The site on this target poses a mixed chemical problem. Greasy side chains from helices and strands lie among several arginines, with an occasional acidic residue nearby. A binder must cover the oily patches without stranding the positive charges, so it needs both nonpolar bulk and well-placed polar or acidic groups.

The target is UPF0102 protein IPK71_26990 from a Myxococcales bacterium, and the binder is an antibody Fv with a heavy chain (HC) and a light chain (LC). Every structure and outcome below is computed; none was measured in a laboratory.

Target sequence: MRRRPALGRVAEEAACDYLVARGFSILARNLRLGPLELDIVARDGTGTLAIVEVRSRKKGALVGALASVGPTKRARLLSAARRLLVEAPFSLEGITRVRIDVVVVHVDGASTAVEHFRGAITDDPEP

Starting binder, HC and LC: VH: EVQLVESGGGLVQPGGSLRLSCAASEITLSNSAMRWVRQAPGKGLEWVSDIYIKNFKFYADSVKGRFSISRDNSKNTMYLQMSDLRAEDTAVYYCARIEYRNGKLKEVWGQGTTVTVSS VL: DIQMTQSPASLSASVGDRVTISCQASQDIDLYLNWYQHKPGRAPKLLIFDASSLQTGVPSRFSGSGSGTHFTLTISSLQPEDIATYYCLQELGQTITFGGGTKVEIK

The predicted pose of the binder on its target:
């Protein structure tokens, strides 16, 4: 069973609108890569491929949305990123950098507010 | 046929450095997912490092900070720069290319190059 | 780090026997597990990916099952050419880890 709750659908739409307004091109939404799924895959004009995890919060929520992306989810996002780069379901021409972001959408009735945590998941251990 | 050929192995003293190469024929390695795996004498397989697009790299804890994976697209070659070598790094080193084809993950492997770290 | 415990470490079986090899993960790895066959002097060969998906060209006597923390590789009817060491590999997160291997011999 998996049907995205109405709150999650609102949050994903707001995240996409936010990203487009900031110059991103949306390459995929709810992308399945074997057993893995990515909320949003987007690219900017600088050669960055952004893999974006979308979290939603109602007004007054006690736990920070970024903290709710725990170690298991972080590991799954890294695995999904590797799988994306192997499968290449769309052109990666001009991409020179991969980044995993978290977008938190705060929902208060009909209004939404977006926070964008660029590179929130550690992406590139260099020696 | 598609082939990967490892080279650059040899005998090196502890604390020394060595650069392994993985060269491809009949395929382009740019933007390919590539992997190093090693097997020490009498031991099992051990993952060493992966490289994906330019800055998306991963290392085993046992080699982090000492080994560096890279790719030179102009030479169609992946490298493993090994520094501060230790006896436990003695192994046959295999390179592999990972690709997605016809809905399946596929791997092309080299035949290995031997690194011996001994005083 | 995610640790992979493989059992048994070795086994001997007759041609035609059903062989089962187990791999246990120290934490939930969902389906992110592959199985490899490795013969001395040769490169490793991918048999099974994503726990149960059979690689092209691999005989149908090989199958994989499991999810989460417990996985099995089964050879339904052991053949002489199946003498090898078998490894599981997990690919969750930044750590990629092989099991310790299971050496399979014909009795």
């Amino acid at each position: 069973m998996r049907r995205r709750p109405a709150l999650g659908r609102v949050a994903e739409e707001a995240a996409c609108d936010y990203l487009v307004a900031r110059g991103f091109s949306i390459l995929a939404r709810n992308l399945r890569l074997g057993p893995l799924e990515l909320d949003i895959v987007a690219r900017d004009g600088t050669g960055t491929l952004a893999i974006v995890e979308v979290r939603s919060r109602k007004k007054g929520a006690l736990v920070g949305a970024l903290a709710s992306v725990g170690p298991t989810k972080r590991a799954r996002l890294l695995s999904a990123a590797r799988r994306l780069l192997v499968e290449a379901p769309f052109s990666l021409e001009g991409i020179t950098r991969v980044r995993i972001d978290v977008v938190v959408v705060h929902v208060d009735g009909a209004s939404t507010a977006v926070e964008h945590f660029r590179g929130a998941i550690t992406d590139d251990p260099e020696p | 046929e598609v082939q990967l050929v490892e080279s650059g192995g040899g005998l090196v003293q502890p604390g020394g450095s060595l650069r392994l190469s993985c060269a491809a024929s009949e395929i382009t390695l740019s933007n390919s997912a590539m992997r190093w795996v090693r097997q020490a004498p009498g031991k099992g397989l051990e993952w060493v490092s992966d490289i994906y697009i330019k800055n998306f790299k991963f290392y085993a804890d046992s080699v982090k900070g000492r080994f560096s994976i890279s790719r030179d697209n102009s030479k169609n070659t992946m490298y493993l720069q090994m520094s501060d070598l230790r006896a436990e790094d003695t192994a046959v080193y295999y390179c592999a290319r990972i690709e997605y084809r016809n809905g399946k993950l596929k791997e092309v492997w080299g035949q290995g190059t031997t690194v011996t770290v001994s005083s | 780090d995610i640790q992979m415990t493989q059992s048994p470490a070795s086994l001997s079986a007759s041609v035609g026997d059903r062989v089962t090899i187990s791999c246990q993960a120290s934490q939930d790895i969902d389906l992110y597990l592959n199985w490899y066959q490795h013969k001395p002097g040769r490169a490793p060969k991918l048999l099974i990916f994503d726990a149960s998906s059979l690689q092209t060209g691999v005989p149908s006597r090989f199958s994989g099952s499991g999810s989460g923390t417990h996985f099995t590789l089964t050879i339904s009817s052991l053949q002489p050419e199946d003498i090898a060491t078998y490894y599981c590999l997990q690919e969750l997160g930044q750590t990629i880890t092989f099991g310790g291997g299971t050496k399979v011999e014909i009795k």

Residues are numbered sequentially along each chain. In the starting model, HC Y52, I53, F56 and F58 covered target residues such as L78, R82, L85 and V98, while LC D30 and D50 formed salt bridges with target R76 and R83. Each step below was compared with the working design, meaning the best design so far.

## Step 1: LC Q94L

With Q94L in the LC, the binder was predicted to bind the target less tightly, so the working design stayed as it was. Q94 sits in CDR-L3, where it packed on target L78. L94 kept that contact and added backbone hydrogen bonds to S79 and R82. Elsewhere, LC E91 gained a salt bridge with R83, but LC D30 lost its own with R76 and HC F56 came away from R82. The local contacts do not explain the decline.

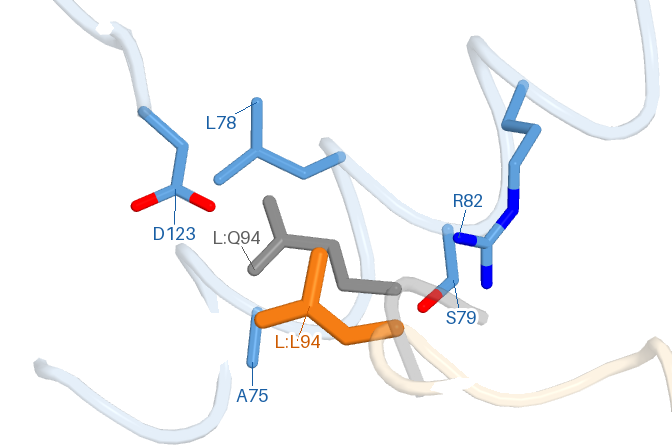
LC Q94L, with the old side chain in gray, the new one in orange and target residues including L78, S79 and R82 in blue; the old binder is laid onto the new pose. In every panel, a dashed line is a polar contact in that particular model; the text follows the consensus of the predictions, so the two can differ.

## Step 2: HC S30R

With S30R in place in the HC, the binder plausibly bound the target better, according to the prediction, and the substitution was carried forward. S30, in CDR-H1, had made no lasting contact with the target. R30 formed a salt bridge with target E93, a natural pairing of opposite charges that may account for the gain. HC N55 also packed on R97 and hydrogen-bonded through its side chain to the backbone of V98.

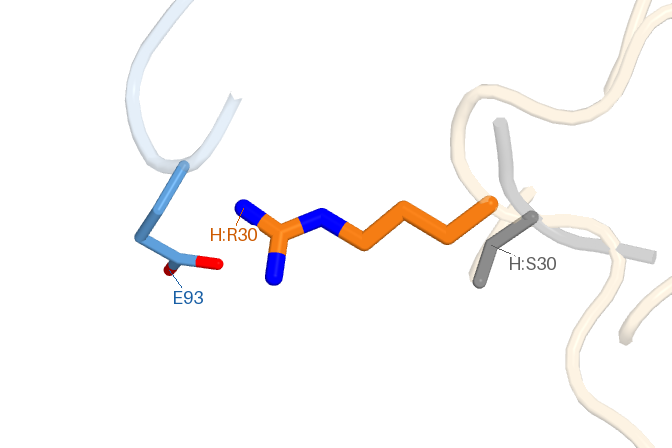
HC S30R and target residue E93.

## Step 3: LC Y32H

The predicted effect of Y32H in the LC was strongly detrimental, and it was not kept. Y32, in CDR-L1, had packed on target P35 and S79. H32 packed on L36 instead and hydrogen-bonded to S79, losing P35. HC F58 also lost L78, and the backbone of LC G93 lost its hydrogen bond to S79. Histidine is more polar than tyrosine, which probably suits this partly greasy surface less well.

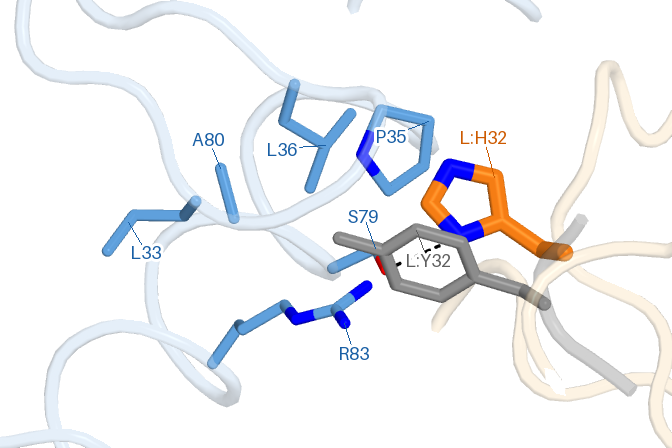
LC Y32H among target residues P35, L36 and S79.

## Step 4: LC D30G/L92F

D30G/L92F, both in the LC, left the binder's predicted hold on the target much looser than before, and the pair was dropped. D30 had packed on P35 and formed a salt bridge with R76; G30 made only marginal contact with P35. In CDR-L3, L92 had packed on A75 and R76, whereas F92 packed on P35, L36 and R76. The HC R30 salt bridge with E93 disappeared too. Glycine offers neither charge nor bulk, a possible cause, but the two changes cannot be separated.

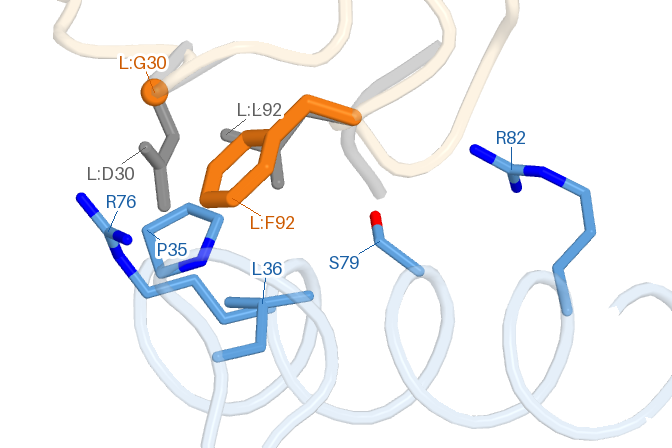
LC D30G/L92F near target residues P35, L36 and R76, with the old binder laid onto the new pose.

## Step 5: HC Y52T

With Y52T in the HC, the binder was predicted to hold the target far less firmly, and the working design was unchanged. Y52, in CDR-H2, had packed across target R82, L85 and V86. The model could not place T52 reliably, so its contacts are unknown. Threonine is small and has no ring, so it probably could not cover the same surface.

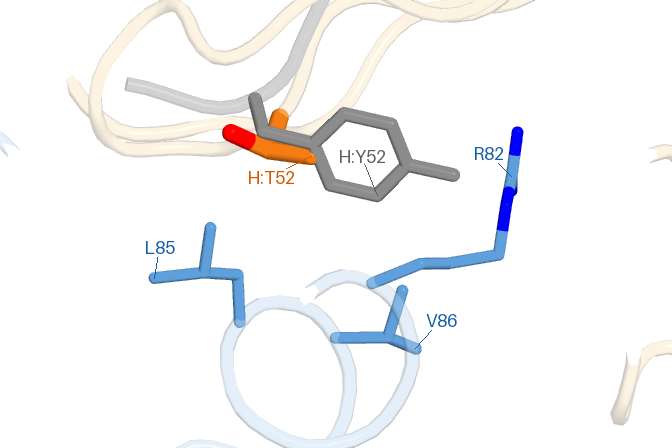
HC Y52T and target residues R82, L85 and V86.

## Step 6: HC Y52L with LC E91Q

With Y52L in the HC and E91Q in the LC, the binder appeared to bind the target much less tightly in the model, and neither was kept. L52 still packed on R82, L85 and V86. The backbone of Q91, in CDR-L3, kept its hydrogen bond to S79 but lost the one to R82. The whole pose shifted, and HC R30 lost its salt bridge with E93, which may have contributed. The blame cannot be divided between the two substitutions.

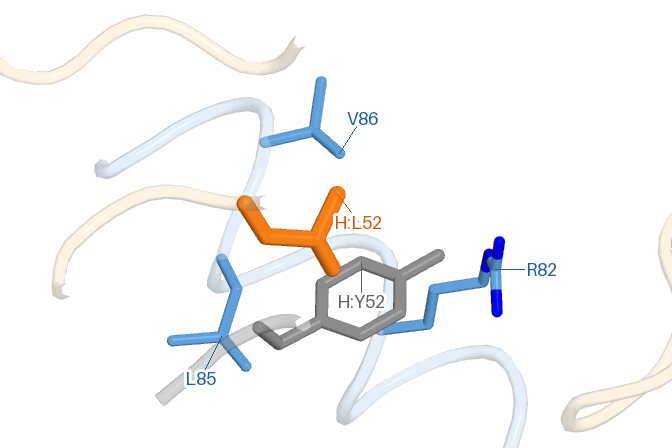
HC Y52L and target residues R82, L85 and V86.

## Step 7: HC F58Y with LC D30T

With F58Y in the HC and D30T in the LC, the binder plausibly bound the target far worse, by prediction, and the pair was set aside. F58, in CDR-H2, had packed on target L78 and R82, while LC D30 had packed on P35 and paired with R76. Neither replacement could be positioned with confidence. Tyrosine adds a polar hydroxyl and threonine removes a charge; either might have hurt, but this test cannot say which.

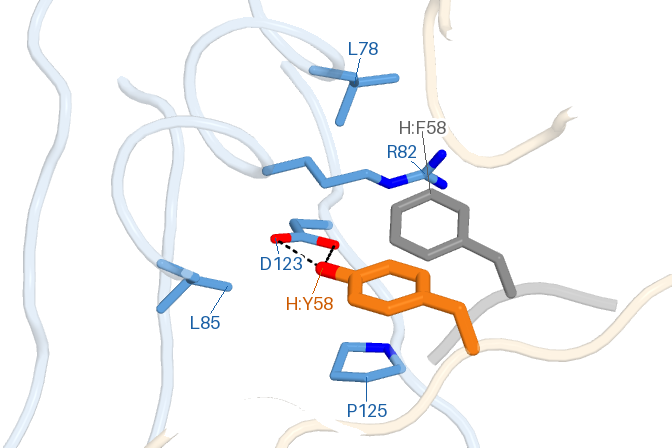
HC F58Y near target residues L78, R82 and D123.

## Step 8: HC F58E with LC L92A

The predicted effect of F58E in the HC with L92A in the LC was heavily detrimental, and the working design stood. F58 had covered L78 and R82, and LC L92 had packed on A75 and R76. The new side chains had no dependable placement. Glutamate replaces a greasy ring with a charge, and alanine removes bulk, so both probably covered less nonpolar surface. Their shares in the loss remain unknown.

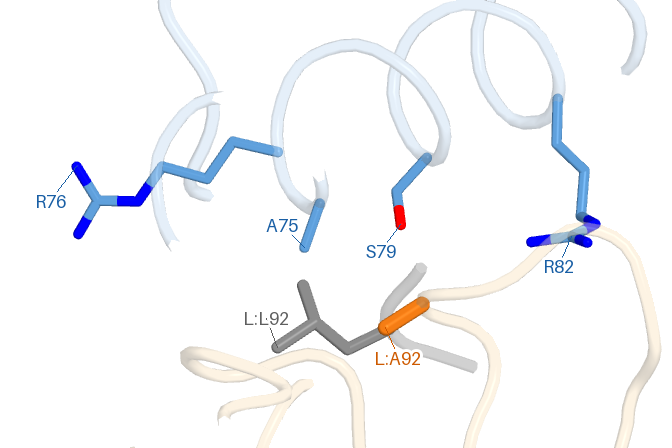
LC L92A near target residues A75 and R76.

## Step 9: HC F56H

F56H in the HC left the binder's predicted hold on the target much looser, and it was rejected. F56, in CDR-H2, had packed on A81, R82, L85 and V98, a largely nonpolar group. H56 had no trustworthy position in the model. Histidine keeps a ring but is more polar, which likely makes it a poorer partner here.

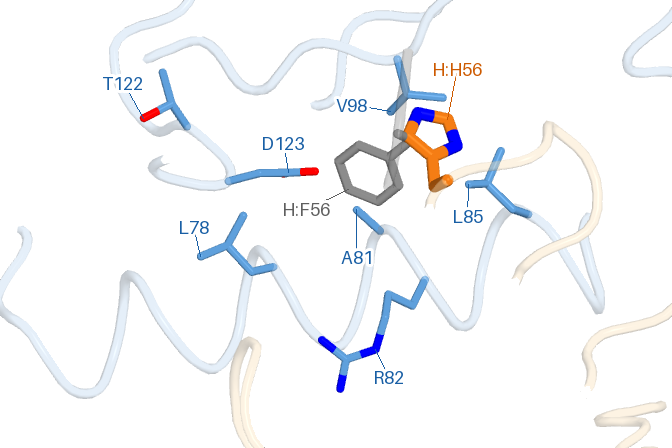
HC F56H among target residues A81, R82, L85 and V98.

## Step 10: HC N55T

With N55T in the HC, the binder was predicted to hold the target more firmly, and T55 joined the working design. N55 had packed on R97 and hydrogen-bonded through its side chain to the backbone of V98. The T55 side chain instead hydrogen-bonded to the backbone of T96. HC L105 now packed on R83 and HC I53 on R97, though I53 gave up L85 and I95. Threonine is smaller yet still polar, but these exchanged contacts do not clearly explain the gain.

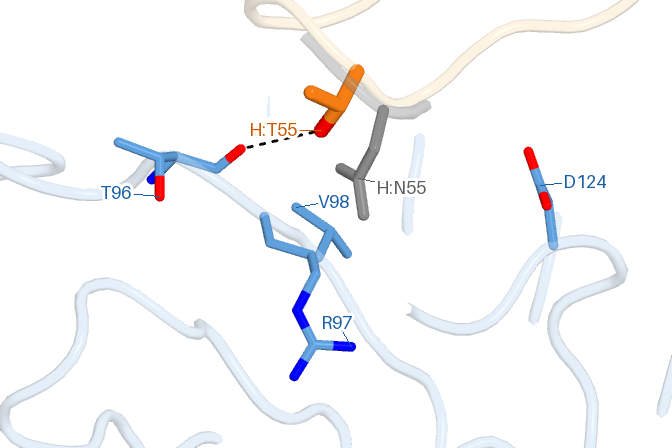
HC N55T near target residues T96, R97 and V98.

## Step 11: LC Y32L/I96W

With Y32L/I96W in the LC, the binder appeared to bind the target more tightly in the prediction, and both substitutions were carried forward. Y32 had packed on P35, L36 and S79; L32 kept P35 and L36. In CDR-L3, I96 had only grazed R82, while W96 packed on it. HC D50 also gained a salt bridge with R82, and HC Y52 a hydrogen bond to it. Tryptophan's large aromatic surface may suit the arginine, but the pair was tested only together.

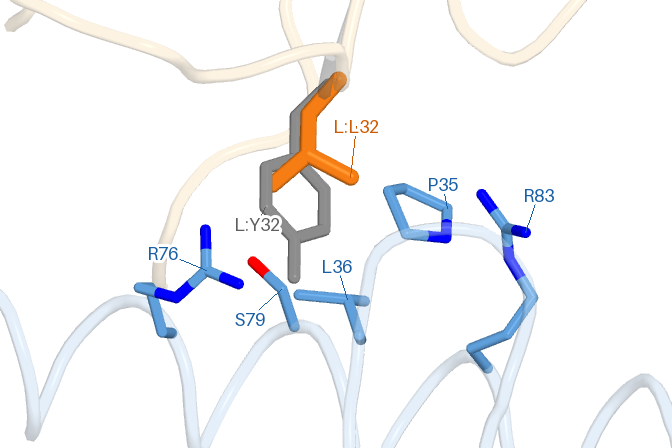
LC Y32L and target residues P35, L36 and S79.

## Step 12: LC D30W

With D30W in place in the LC, the binder plausibly bound the target about the same, by prediction, so D30 was retained. D30 had formed a salt bridge with R76. W30 gave that up but packed on R76 and L36. Its aromatic bulk may have compensated for the missing charge.

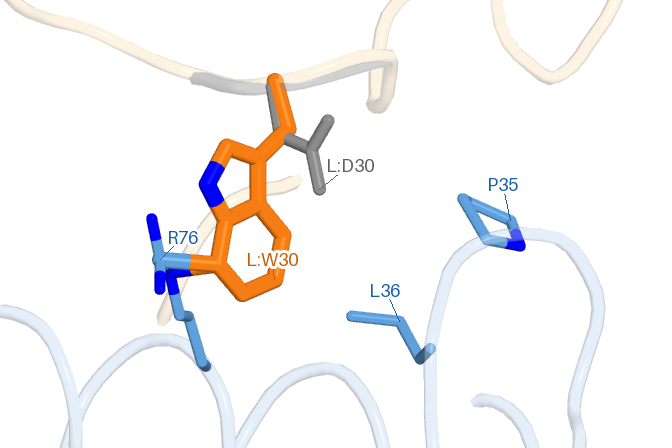
LC D30W and target residues L36 and R76.

## Step 13: LC Q94I

The predicted effect of Q94I in the LC was roughly neutral, and Q94 stayed. Both side chains packed on L78 and D123, and both residues made a backbone hydrogen bond to R82. With the same contacts preserved, a similar outcome is unsurprising.

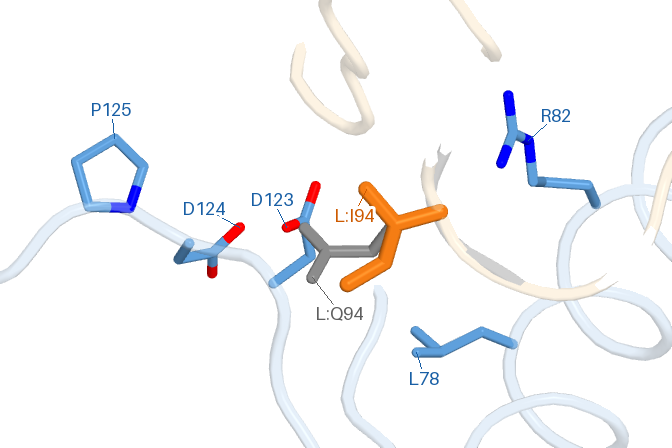
LC Q94I near target residues L78, R82 and D123.

## Step 14: HC K57L

K57L in the HC left the binder's predicted hold on the target about as it was, and K57 was retained. This CDR-H2 residue only skimmed D123 before and after the change. With so little contact, swapping a charge for a greasy side chain probably had little to act on.

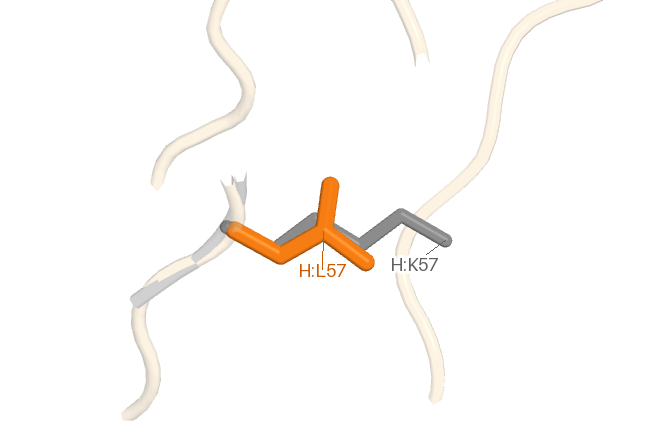
HC K57L, with no target residue close enough to be drawn.

## The final design

The best design carried S30R/N55T in the HC and Y32L/I96W in the LC. It was predicted to bind far better than the starting design, with a confidently modelled interface.

Final binder, HC and LC: VH: EVQLVESGGGLVQPGGSLRLSCAASEITLRNSAMRWVRQAPGKGLEWVSDIYIKTFKFYADSVKGRFSISRDNSKNTMYLQMSDLRAEDTAVYYCARIEYRNGKLKEVWGQGTTVTVSS VL: DIQMTQSPASLSASVGDRVTISCQASQDIDLLLNWYQHKPGRAPKLLIFDASSLQTGVPSRFSGSGSGTHFTLTISSLQPEDIATYYCLQELGQTWTFGGGTKVEIK

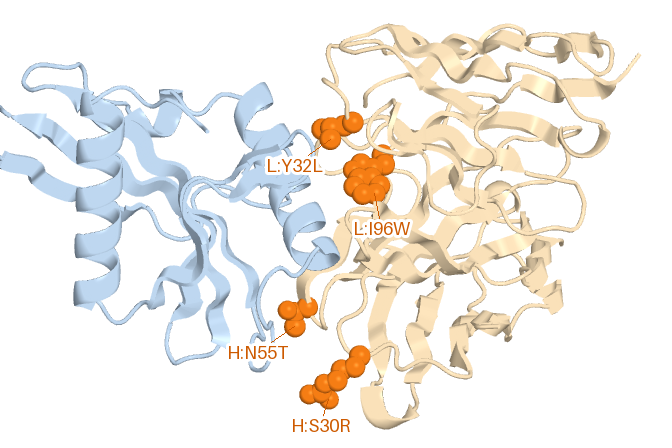
The whole final complex, with the target in pale blue, the binder in pale orange and side chains that differ from the start as orange spheres.

## What this target wants from a binder

The predictions favor an aromatic core in CDR-H2. Y52 should stay against R82, L85 and V86: threonine failed alone, and leucine failed alongside another change. F56 should remain a greasy ring, since histidine did badly. F58 probably should too, though its replacements were tested only in pairs.

Around that core, they favor arginine at HC 30 to meet E93 and threonine at HC 55. At LC 32, a nonpolar leucine facing P35 and L36 did well together with W96 against R82, whereas histidine at 32 did poorly. LC 30 accepted either aspartate or tryptophan near R76; the small, uncharged replacements appeared only in losing pairs. LC L92 is best left alone, with the same caveat.

LC 94 is less clear: isoleucine was neutral in a later design, leucine worse in the first. HC 57 seems tolerant. Above all, avoid shrinking or adding polarity to the side chains that cover the greasy patches.